Researcher: This site poses an awkward chemical problem. The target is a 4'-phosphopantetheinyl transferase superfamily protein from Bacteroides sp., and the surface to be covered bristles with arginines: Arg26, Arg92, Arg97, Arg100 and Arg101. Between them lie greasy side chains such as Leu95, Val98, Phe102, Trp117 and Ile134. A binder has to answer positive charge and bury oil on the same face. The starting point is a 63-residue minibinder.

Target sequence: MKLIFELDNIKIWGEEICLQPDEPMRAAEQRTAAEMVRSIFGPDFAIDHNTDGAPEVHGTGAEISVSHGAGMVIIAVAPEGHHIGVDIEAPRPQLQRVARRFVSADDSASLSLLQLWTGKEAAFKAAGISGLYISDIPITGSGSSAVAHLPDGRLLSVHYHDMPERSLIALAEGGDGSPAGSKP
Starting binder: MSEDDREVFIDYARVVNGKIFDYVITEIGENTYRMDVKPGAKSKKPFIAIYNVKTDEVTIEPA

This is the structural model for those sequences.
Amino acid sequence: MKLIFELDNIKIWGEEICLQPDEPMRAAEQRTAAEMVRSIFGPDFAIDHNTDGAPEVHGTGAEISVSHGAGMVIIAVAPEGHHIGVDIEAPRPQLQRVARRFVSADDSASLSLLQLWTGKEAAFKAAGISGLYISDIPITGSGSSAVAHLPDGRLLSVHYHDMPERSLIALAEGGDGSPAGSKP
Amino acid sequence: MSEDDREVFIDYARVVNGKIFDYVITEIGENTYRMDVKPGAKSKKPFIAIYNVKTDEVTIEPA
Repeated sequence: MKLIFELDNIKIWGEEICLQPDEPMRAAEQRTAAEMVRSIFGPDFAIDHNTDGAPEVHGTGAEISVSHGAGMVIIAVAPEGHHIGVDIEAPRPQLQRVARRFVSADDSASLSLLQLWTGKEAAFKAAGISGLYISDIPITGSGSSAVAHLPDGRLLSVHYHDMPERSLIALAEGGDGSPAGSKP
Repeated sequence: MSEDDREVFIDYARVVNGKIFDYVITEIGENTYRMDVKPGAKSKKPFIAIYNVKTDEVTIEPA
């Protein structure tokens, strides 16, 4: 397990998924995430899911967001009360087929389809809004730093970390707002 | 179904729900697939998606 990057008080941890013989990918993802939580927080900590199905680790004073993709599990860790979401995606040509369902007229034209998808998924997780579609979340800006526009008027910072030839990671965060509500 | 079509089907479901946690895809007819999505949350209801790989049409329905 390694620290992929850190932004202020938010850390993104990563671990390669190693399949065991005949192990389903979903089981390997869950096992890898559980091992990471024990390494980050200690052997007595585990991932639980809140009433909205979002992952939590009780008793740590931390907020987490979990994603898997490109053969990895990533866990973002932030202080309690931060609204965070993280997503990791490998480049895939199939995303063009879906573009008409998630690209909005207000999205910045300089952002790639992969940036828009990954940024909107991260922002969706951080938003905690019931009934939200990722198409409802315009992303503006360029380069490695952007802004997600939530339908409730909030703005989330979106930070991209590119692992060339492998994946894109998006971190969406709303700073140190009120204690987290529902997470995706 | 092809792996490409499977990935697109999953992505269509993610557009309306964000990250999906548990799902099962079942062939229900020629070129027609059903995804049963079990949300991990009491505040969210299960839904189904129906996908035709020939027409590339997807519908989202309450379970």

Modeller: In the starting model, the binder's first helix does most of the work. Its Asp5 pairs with the target's Arg97, Asp11 with Arg92, and Val15 packs against Arg101, Trp117 and Ile134. From the strands, Tyr51 and Asp56 also reach Arg97, while the loop at 41 to 43 runs along Thr51 and Asp52. Bear in mind that structures and verdicts alike are computed estimates of interface quality; no experiment stands behind them.

Researcher: Take F47Y with T59S, both on strands. Neither old residue steadily touches the target. Do these mutations weaken or strengthen the binder's grip?

Modeller: They weaken it, by prediction, so the template stays. Tyr47 and Ser59 make no steady contact either, so the contacts don't explain the loss.

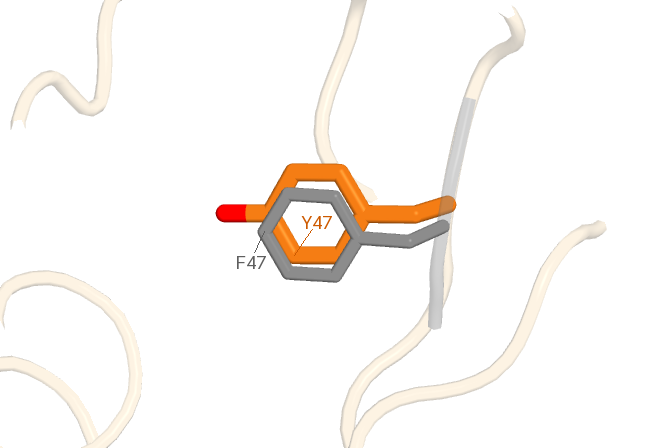
F47Y, with the old side chain gray and the new one orange; target residues are blue in these close-ups, but none is near enough to be drawn here. These views use one predicted model apiece and draw its polar contacts as dashes; the text follows the consensus of the predictions, so the two can differ.

Researcher: The next candidate combines D5E, F21Y and D56A. Asp5 and Asp56 both form salt bridges with Arg97, and Phe21, in a loop, packs on Gly53. What happens to affinity for the target?

Modeller: Predicted affinity falls sharply, and the template is kept. The model settles on no trustworthy pose, so new contacts can't be read. Ala56 has no charge to offer Arg97, which may contribute, but three mutations arrive together and the blame can't be divided.

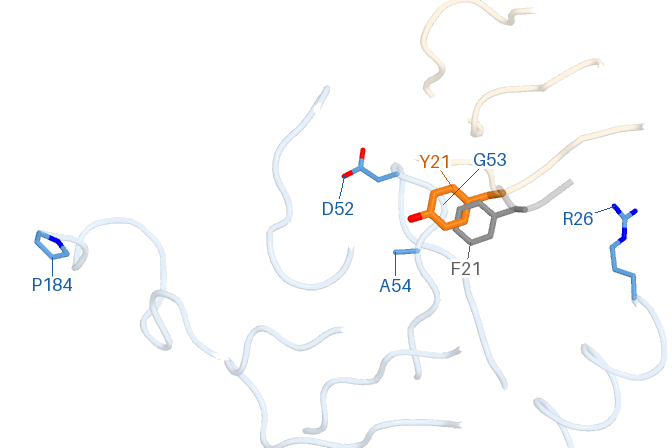
F21Y, shown near the target's Arg26, Asp52 and Gly53.

Researcher: Now F21L and A41I. Phe21 packs on Gly53, and Ala41, in the other loop, packs on Asp52. Is the pair deleterious to binding?

Modeller: No, it is predicted to be neutral, and the template is unchanged. Ile41 still packs on Asp52, while the backbone at Leu21 now hydrogen-bonds to Arg26. Both positions stay nonpolar, which probably explains the small effect.

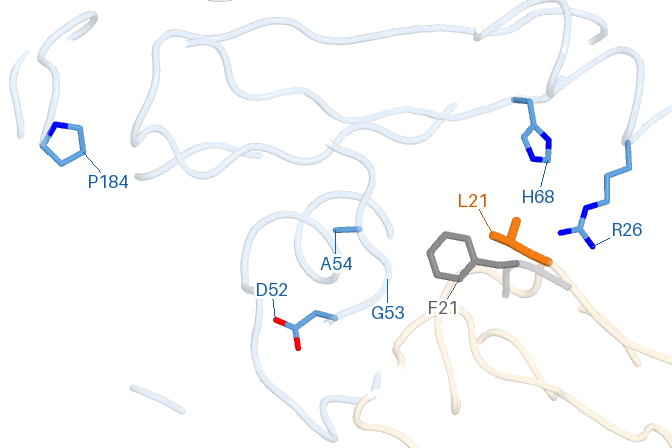
F21L, shown near the target's Arg26, Asp52 and Gly53.

Researcher: Consider D11V plus A41Y. Asp11 pairs with Arg92 and packs on Val98 and Trp117; Ala41 packs on Asp52. Does this variant bind less well than the template?

Modeller: Yes, less well by prediction, so it is set aside. Val11 packs on Leu95, Val98 and Trp117, and the binder's Glu7 swaps its hydrogen bond to Gln94 for a salt bridge with Arg92. But Tyr41 only grazes Gly53, and Val15 loses both its packing and its backbone hydrogen bond with Ile134. Those losses may outweigh the greasier fit at 11, though neither mutation is isolated.

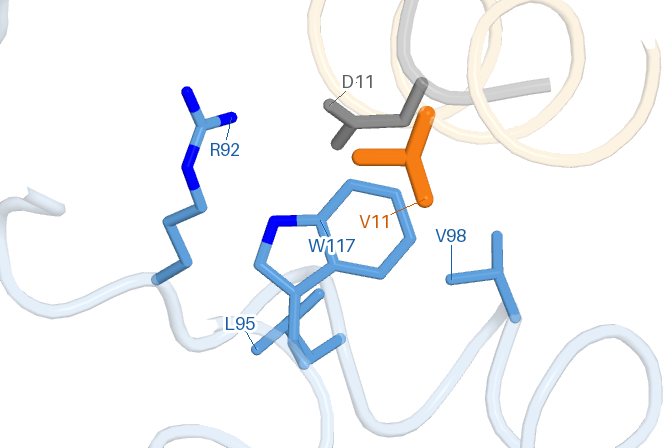
D11V, shown against the target's Arg92, Leu95, Val98 and Trp117.

Researcher: Would V15I with F21L make the binder better? Val15 packs on Arg101, Trp117 and Ile134 and shares a backbone hydrogen bond with Ile134; Phe21 packs on Gly53.

Modeller: Probably not; the prediction looks unchanged, and the template stands. Ile15 keeps Val15's contacts and adds Phe102, and Leu21's backbone again bonds to Arg26. Elsewhere, Val8 gains Val98, but Asp4 stops packing on Gln94 and Tyr12 loses its hydrogen bond to the backbone of Arg97. The gains and losses plausibly cancel.

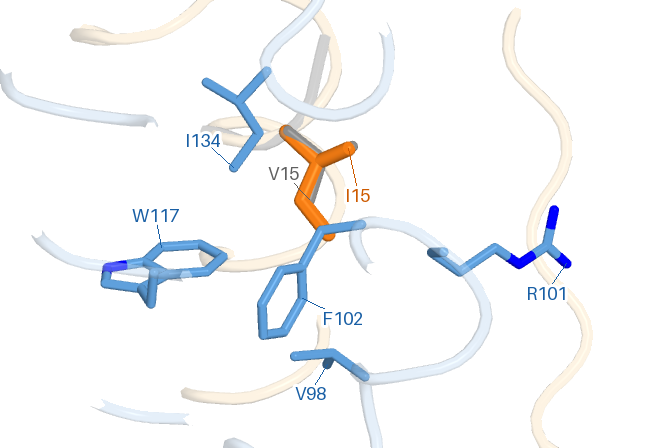
V15I, shown against the target's Val98, Arg101, Phe102, Trp117 and Ile134.

Researcher: D4E and D56T next. Asp4 hydrogen-bonds to Gln94 and packs on it; Asp56 holds Arg97 by a salt bridge. Is the grip weakened or strengthened?

Modeller: Weakened, and by a wide margin in the prediction; the template remains. The pose is too uncertain to yield contacts. Threonine is polar but uncharged, so it can't replace the salt bridge to Arg97, a likely part of the problem. D4E may share the blame.

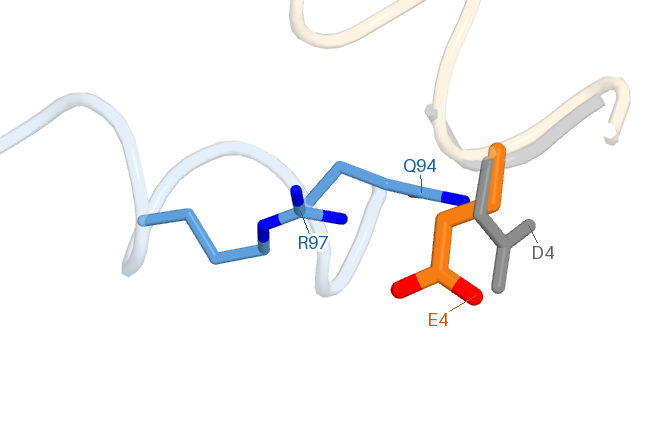
D4E, laid onto the earlier design's pose, near the target's Gln94 and Arg97.

Researcher: What does V8W, together with F21H, do to affinity? Val8 sits on the helix against Gln94 and Arg97, and Phe21 packs on Gly53.

Modeller: Affinity is expected to fall, so neither mutation is carried forward. Again the model commits to no clear pose. Tryptophan is far bulkier than valine and may not fit against the target there, but F21H could also contribute.

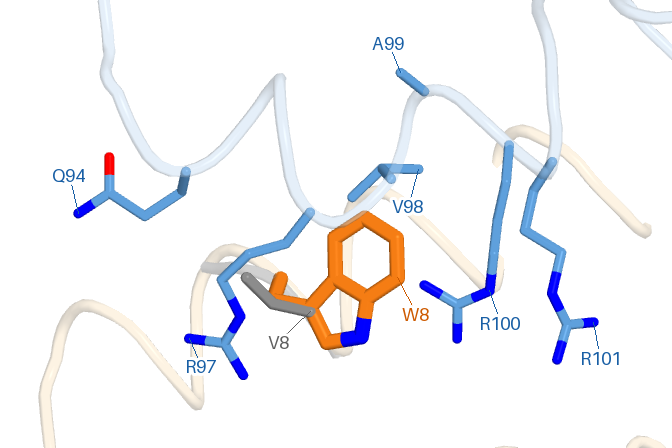
V8W, laid onto the earlier design's pose, near the target's Gln94, Arg97, Val98 and Arg101.

Researcher: Is the combination V16N and D56W deleterious? Val16 packs on Tyr133, and Asp56 pairs with Arg97.

Modeller: Yes, strongly deleterious by prediction, and the template holds. No reliable contacts emerge. Tryptophan is large and aromatic but brings no negative charge for Arg97. Asparagine also puts a polar group where Val16 was nonpolar, so the cause remains shared.

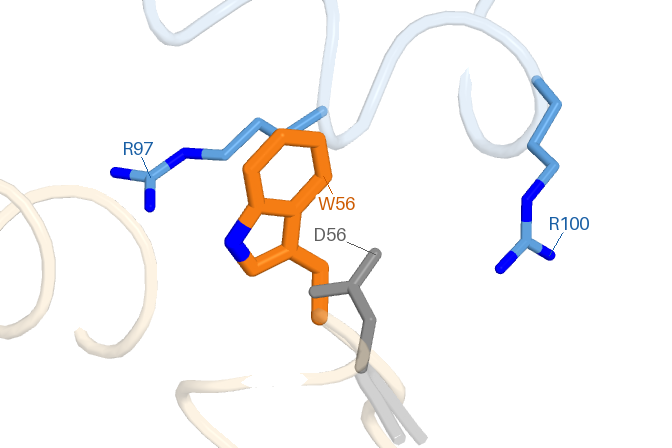
D56W, shown near the target's Arg97 and Arg100.

Researcher: Then R14S and D56F. Arg14 pairs with Glu89 and packs on Trp117, though it also sits close to the like-charged Arg92. Asp56 pairs with Arg97. Does the variant bind less well?

Modeller: Yes, much less well in the prediction, and the template is retained. The interface can't be read with confidence. Phenylalanine leaves Arg97 without Asp56's charge, while serine is too short to replace Arg14's reach. Either could matter.

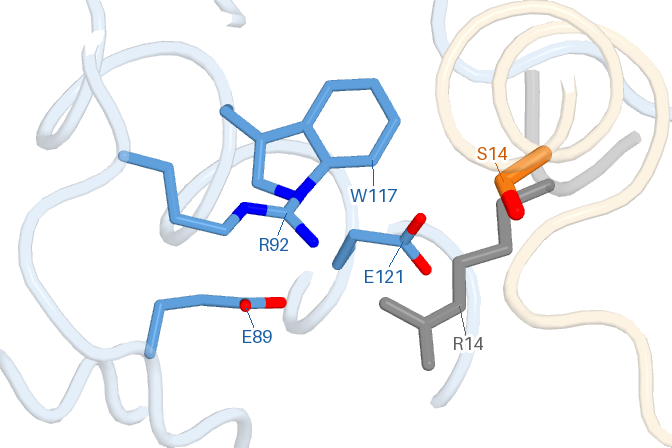
R14S, shown near the target's Glu89, Arg92, Trp117 and Glu121.

Researcher: Would F21I, G40R and A41K together make the binder better? Phe21 packs on Gly53, Ala41 on Asp52, and Gly40 has no steady contact.

Modeller: Probably not; the modelled result looks about the same, so the template is unchanged. The backbone at Ile21 hydrogen-bonds to Arg26, while Arg40 and Lys41 find no steady partner. Losing Ala41's packing without a clear penalty suggests that this contact contributes little.

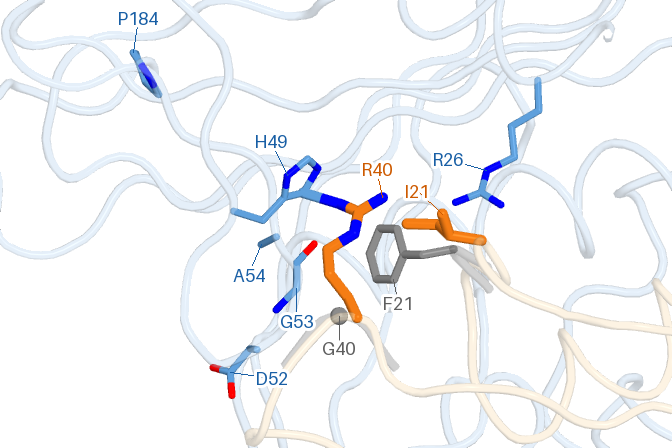
F21I and G40R, shown near the target's Arg26, His49, Asp52 and Gly53.

Researcher: D56H comes with V58I. Asp56 makes the salt bridge to Arg97, and Val58 just brushes Arg101. Which way does the grip go?

Modeller: It weakens greatly, by prediction, and the template survives. There is no dependable pose to inspect. Histidine is neutral or positively charged, so it is a poor substitute for aspartate beside an arginine. V58I is the gentler swap, but its share isn't isolated.

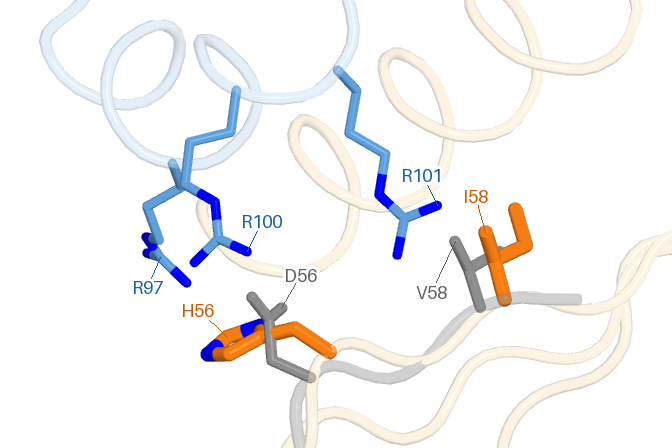
D56H and V58I, shown near the target's Arg97, Arg100 and Arg101.

Researcher: What happens to affinity with D11G and R14K? Asp11 pairs with Arg92 and packs on Val98 and Trp117. Arg14 pairs with Glu89 and packs on Trp117.

Modeller: Affinity is predicted to hold steady, and the template is kept. Gly11 merely skims Val98 and Trp117, while Lys14 still packs on Trp117 but drops the bridge to Glu89. Asp4's packing on Gln94 and Glu7's hydrogen bond to it also go. Asp11's charge therefore seems dispensable, at least in this pairing.

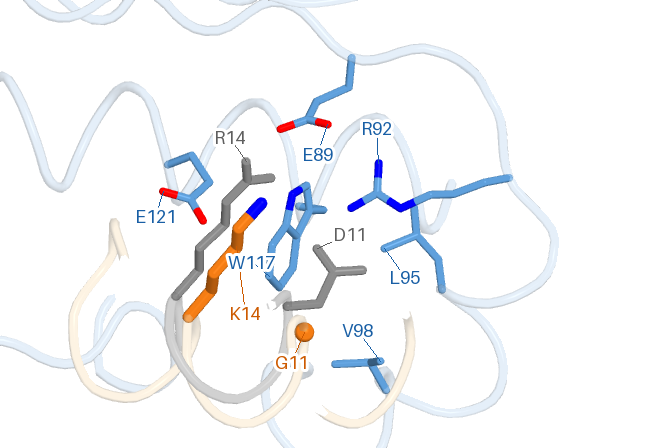
R14K and D11G, shown near the target's Glu89, Arg92, Val98 and Trp117.

Researcher: Is the trio V15I, V16L and A41P deleterious? Val15 packs on Arg101, Trp117 and Ile134, Val16 on Tyr133, and Ala41 on Asp52.

Modeller: No, it is predicted to be advantageous, and all three mutations enter the template. Ile15 packs on Val98, Arg101, Phe102 and Trp117. Leu16 lightly touches Arg101 and Tyr133, and Pro41 packs on His49. Nearby, Lys42 gains a salt bridge with Asp48 and a hydrogen bond to the backbone of His49. Fuller nonpolar cover from the helix is a plausible reason, but the three aren't separated.

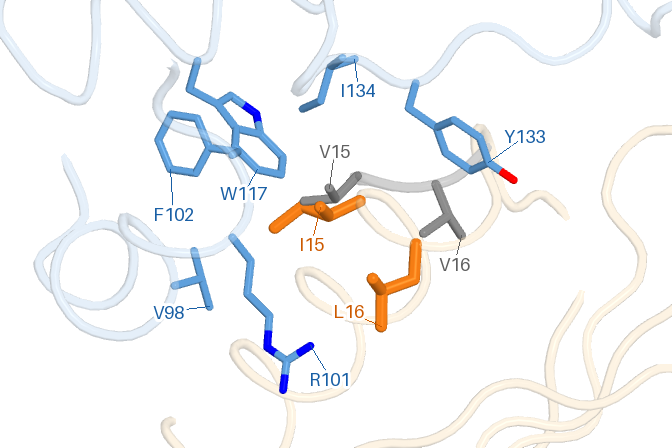
V15I and V16L, shown against the target's Val98, Arg101, Phe102, Trp117 and Tyr133.

Researcher: On that new template, D22Y and S43M. Asp22 only brushes Arg26, and Ser43 only brushes Thr51. Does the variant bind less well?

Modeller: Yes, less well by prediction, so the template keeps Asp22 and Ser43. Tyr22 has no steady contact, Met43 merely grazes Gly53, and Arg14 stops packing on Trp117. Removing a negative charge near Arg26 may hurt, but the pair can't be split.

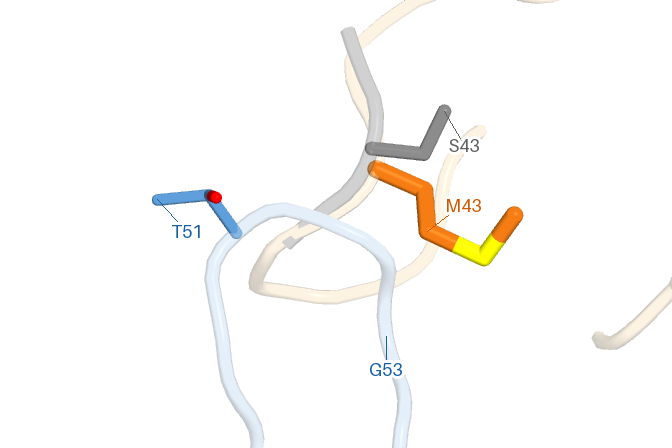
S43M, shown near the target's Thr51 and Gly53.

Researcher: Would D11L and F21E make the binder better? Asp11 pairs with Arg92 and packs on Val98 and Trp117. Phe21 now packs on Arg26 and hydrogen-bonds to it through its backbone.

Modeller: Probably, yes; the prediction improves, and both mutations join the template. Leu11 packs on Gln94, Leu95, Val98 and Trp117, and Glu21 forms a salt bridge with Arg26. Glu7 trades its hydrogen bond to Gln94 for a salt bridge with Arg92, while Lys42 loses its contacts with Asp48 and His49. Oil meeting oil at 11 and opposite charges meeting at 21 both make sense, though their shares are unknown.

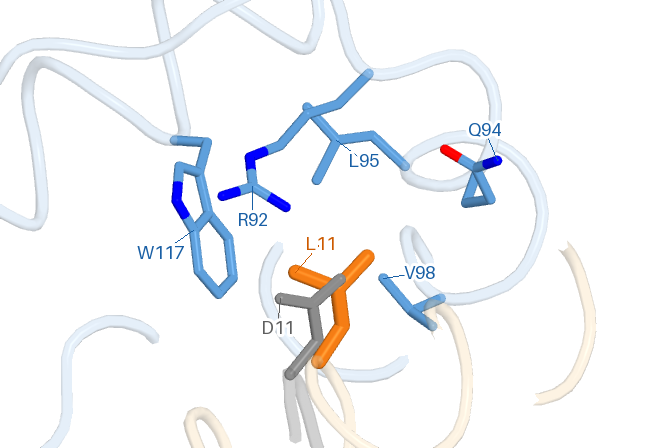
D11L, shown against the target's Arg92, Gln94, Leu95, Val98 and Trp117.

Researcher: Now N17I and K19P, at the end of the helix and in the loop after it. Neither old residue has a steady contact. Is the grip weaker or stronger?

Modeller: Stronger, by prediction, and both mutations are carried forward. Pro19 packs on Phe124, Ile17 lightly touches Tyr133, and Lys42 packs on Gly53. Arg14 loses its bridge to Glu89 but also its closeness to Arg92, and Asp22 loses its salt bridge with Arg26. New nonpolar contact with Phe124 and Tyr133 may outweigh those losses.

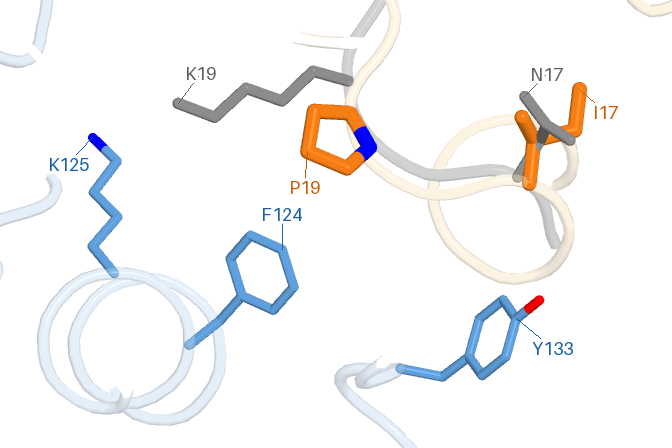
K19P and N17I, shown near the target's Phe124, Lys125 and Tyr133.

Researcher: Where does that leave the design?

Modeller: This template is the best overall, predicted to be far better than the start, with a confidently modelled interface. It carries V15I, V16L, A41P, D11L, F21E, N17I and K19P.

Final binder: MSEDDREVFILYARILIGPIEDYVITEIGENTYRMDVKPGPKSKKPFIAIYNVKTDEVTIEPA

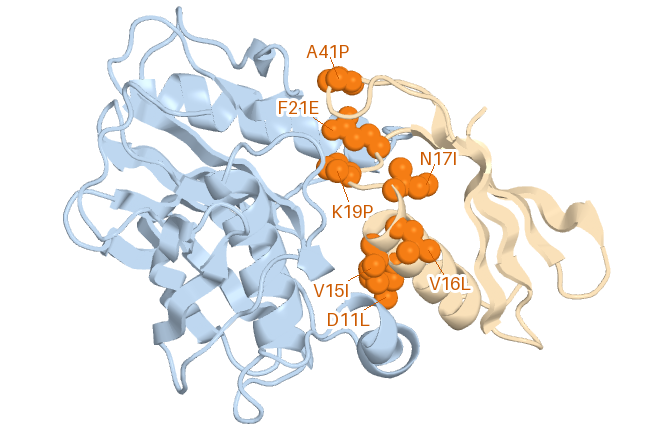
The whole final complex, with the target pale blue, the binder pale orange, and the side chains that differ from the start as orange spheres.

Researcher: So what does this target want from a binder?

Modeller: The predictions favor negative charge facing the arginines and nonpolar side chains between them. Asp5 and Asp56 start out paired with Arg97. Every candidate that replaces Asp56, whether with Ala, Thr, Trp, Phe or His, fares far worse; each carries another mutation, but keeping that aspartate is the safest reading. In the final model Asp5 still pairs with Arg97, Tyr51 hydrogen-bonds to it, and Glu7 pairs with Arg92.

Researcher: And the nonpolar positions?

Modeller: Position 11 favors leucine against Leu95, Val98 and Trp117, although valine appears in a weaker candidate and glycine in a neutral one. Position 15 accepts isoleucine, and 19 appears to suit proline against Phe124. Position 21 tolerates leucine or isoleucine, while glutamate, which can answer Arg26, appears in an improved candidate. Tryptophan at 8 looks risky, as does losing Asp22 near Arg26, though neither was tested alone. And the strand mutations at 47 and 59 are a caution: a residue without target contacts isn't necessarily free to change.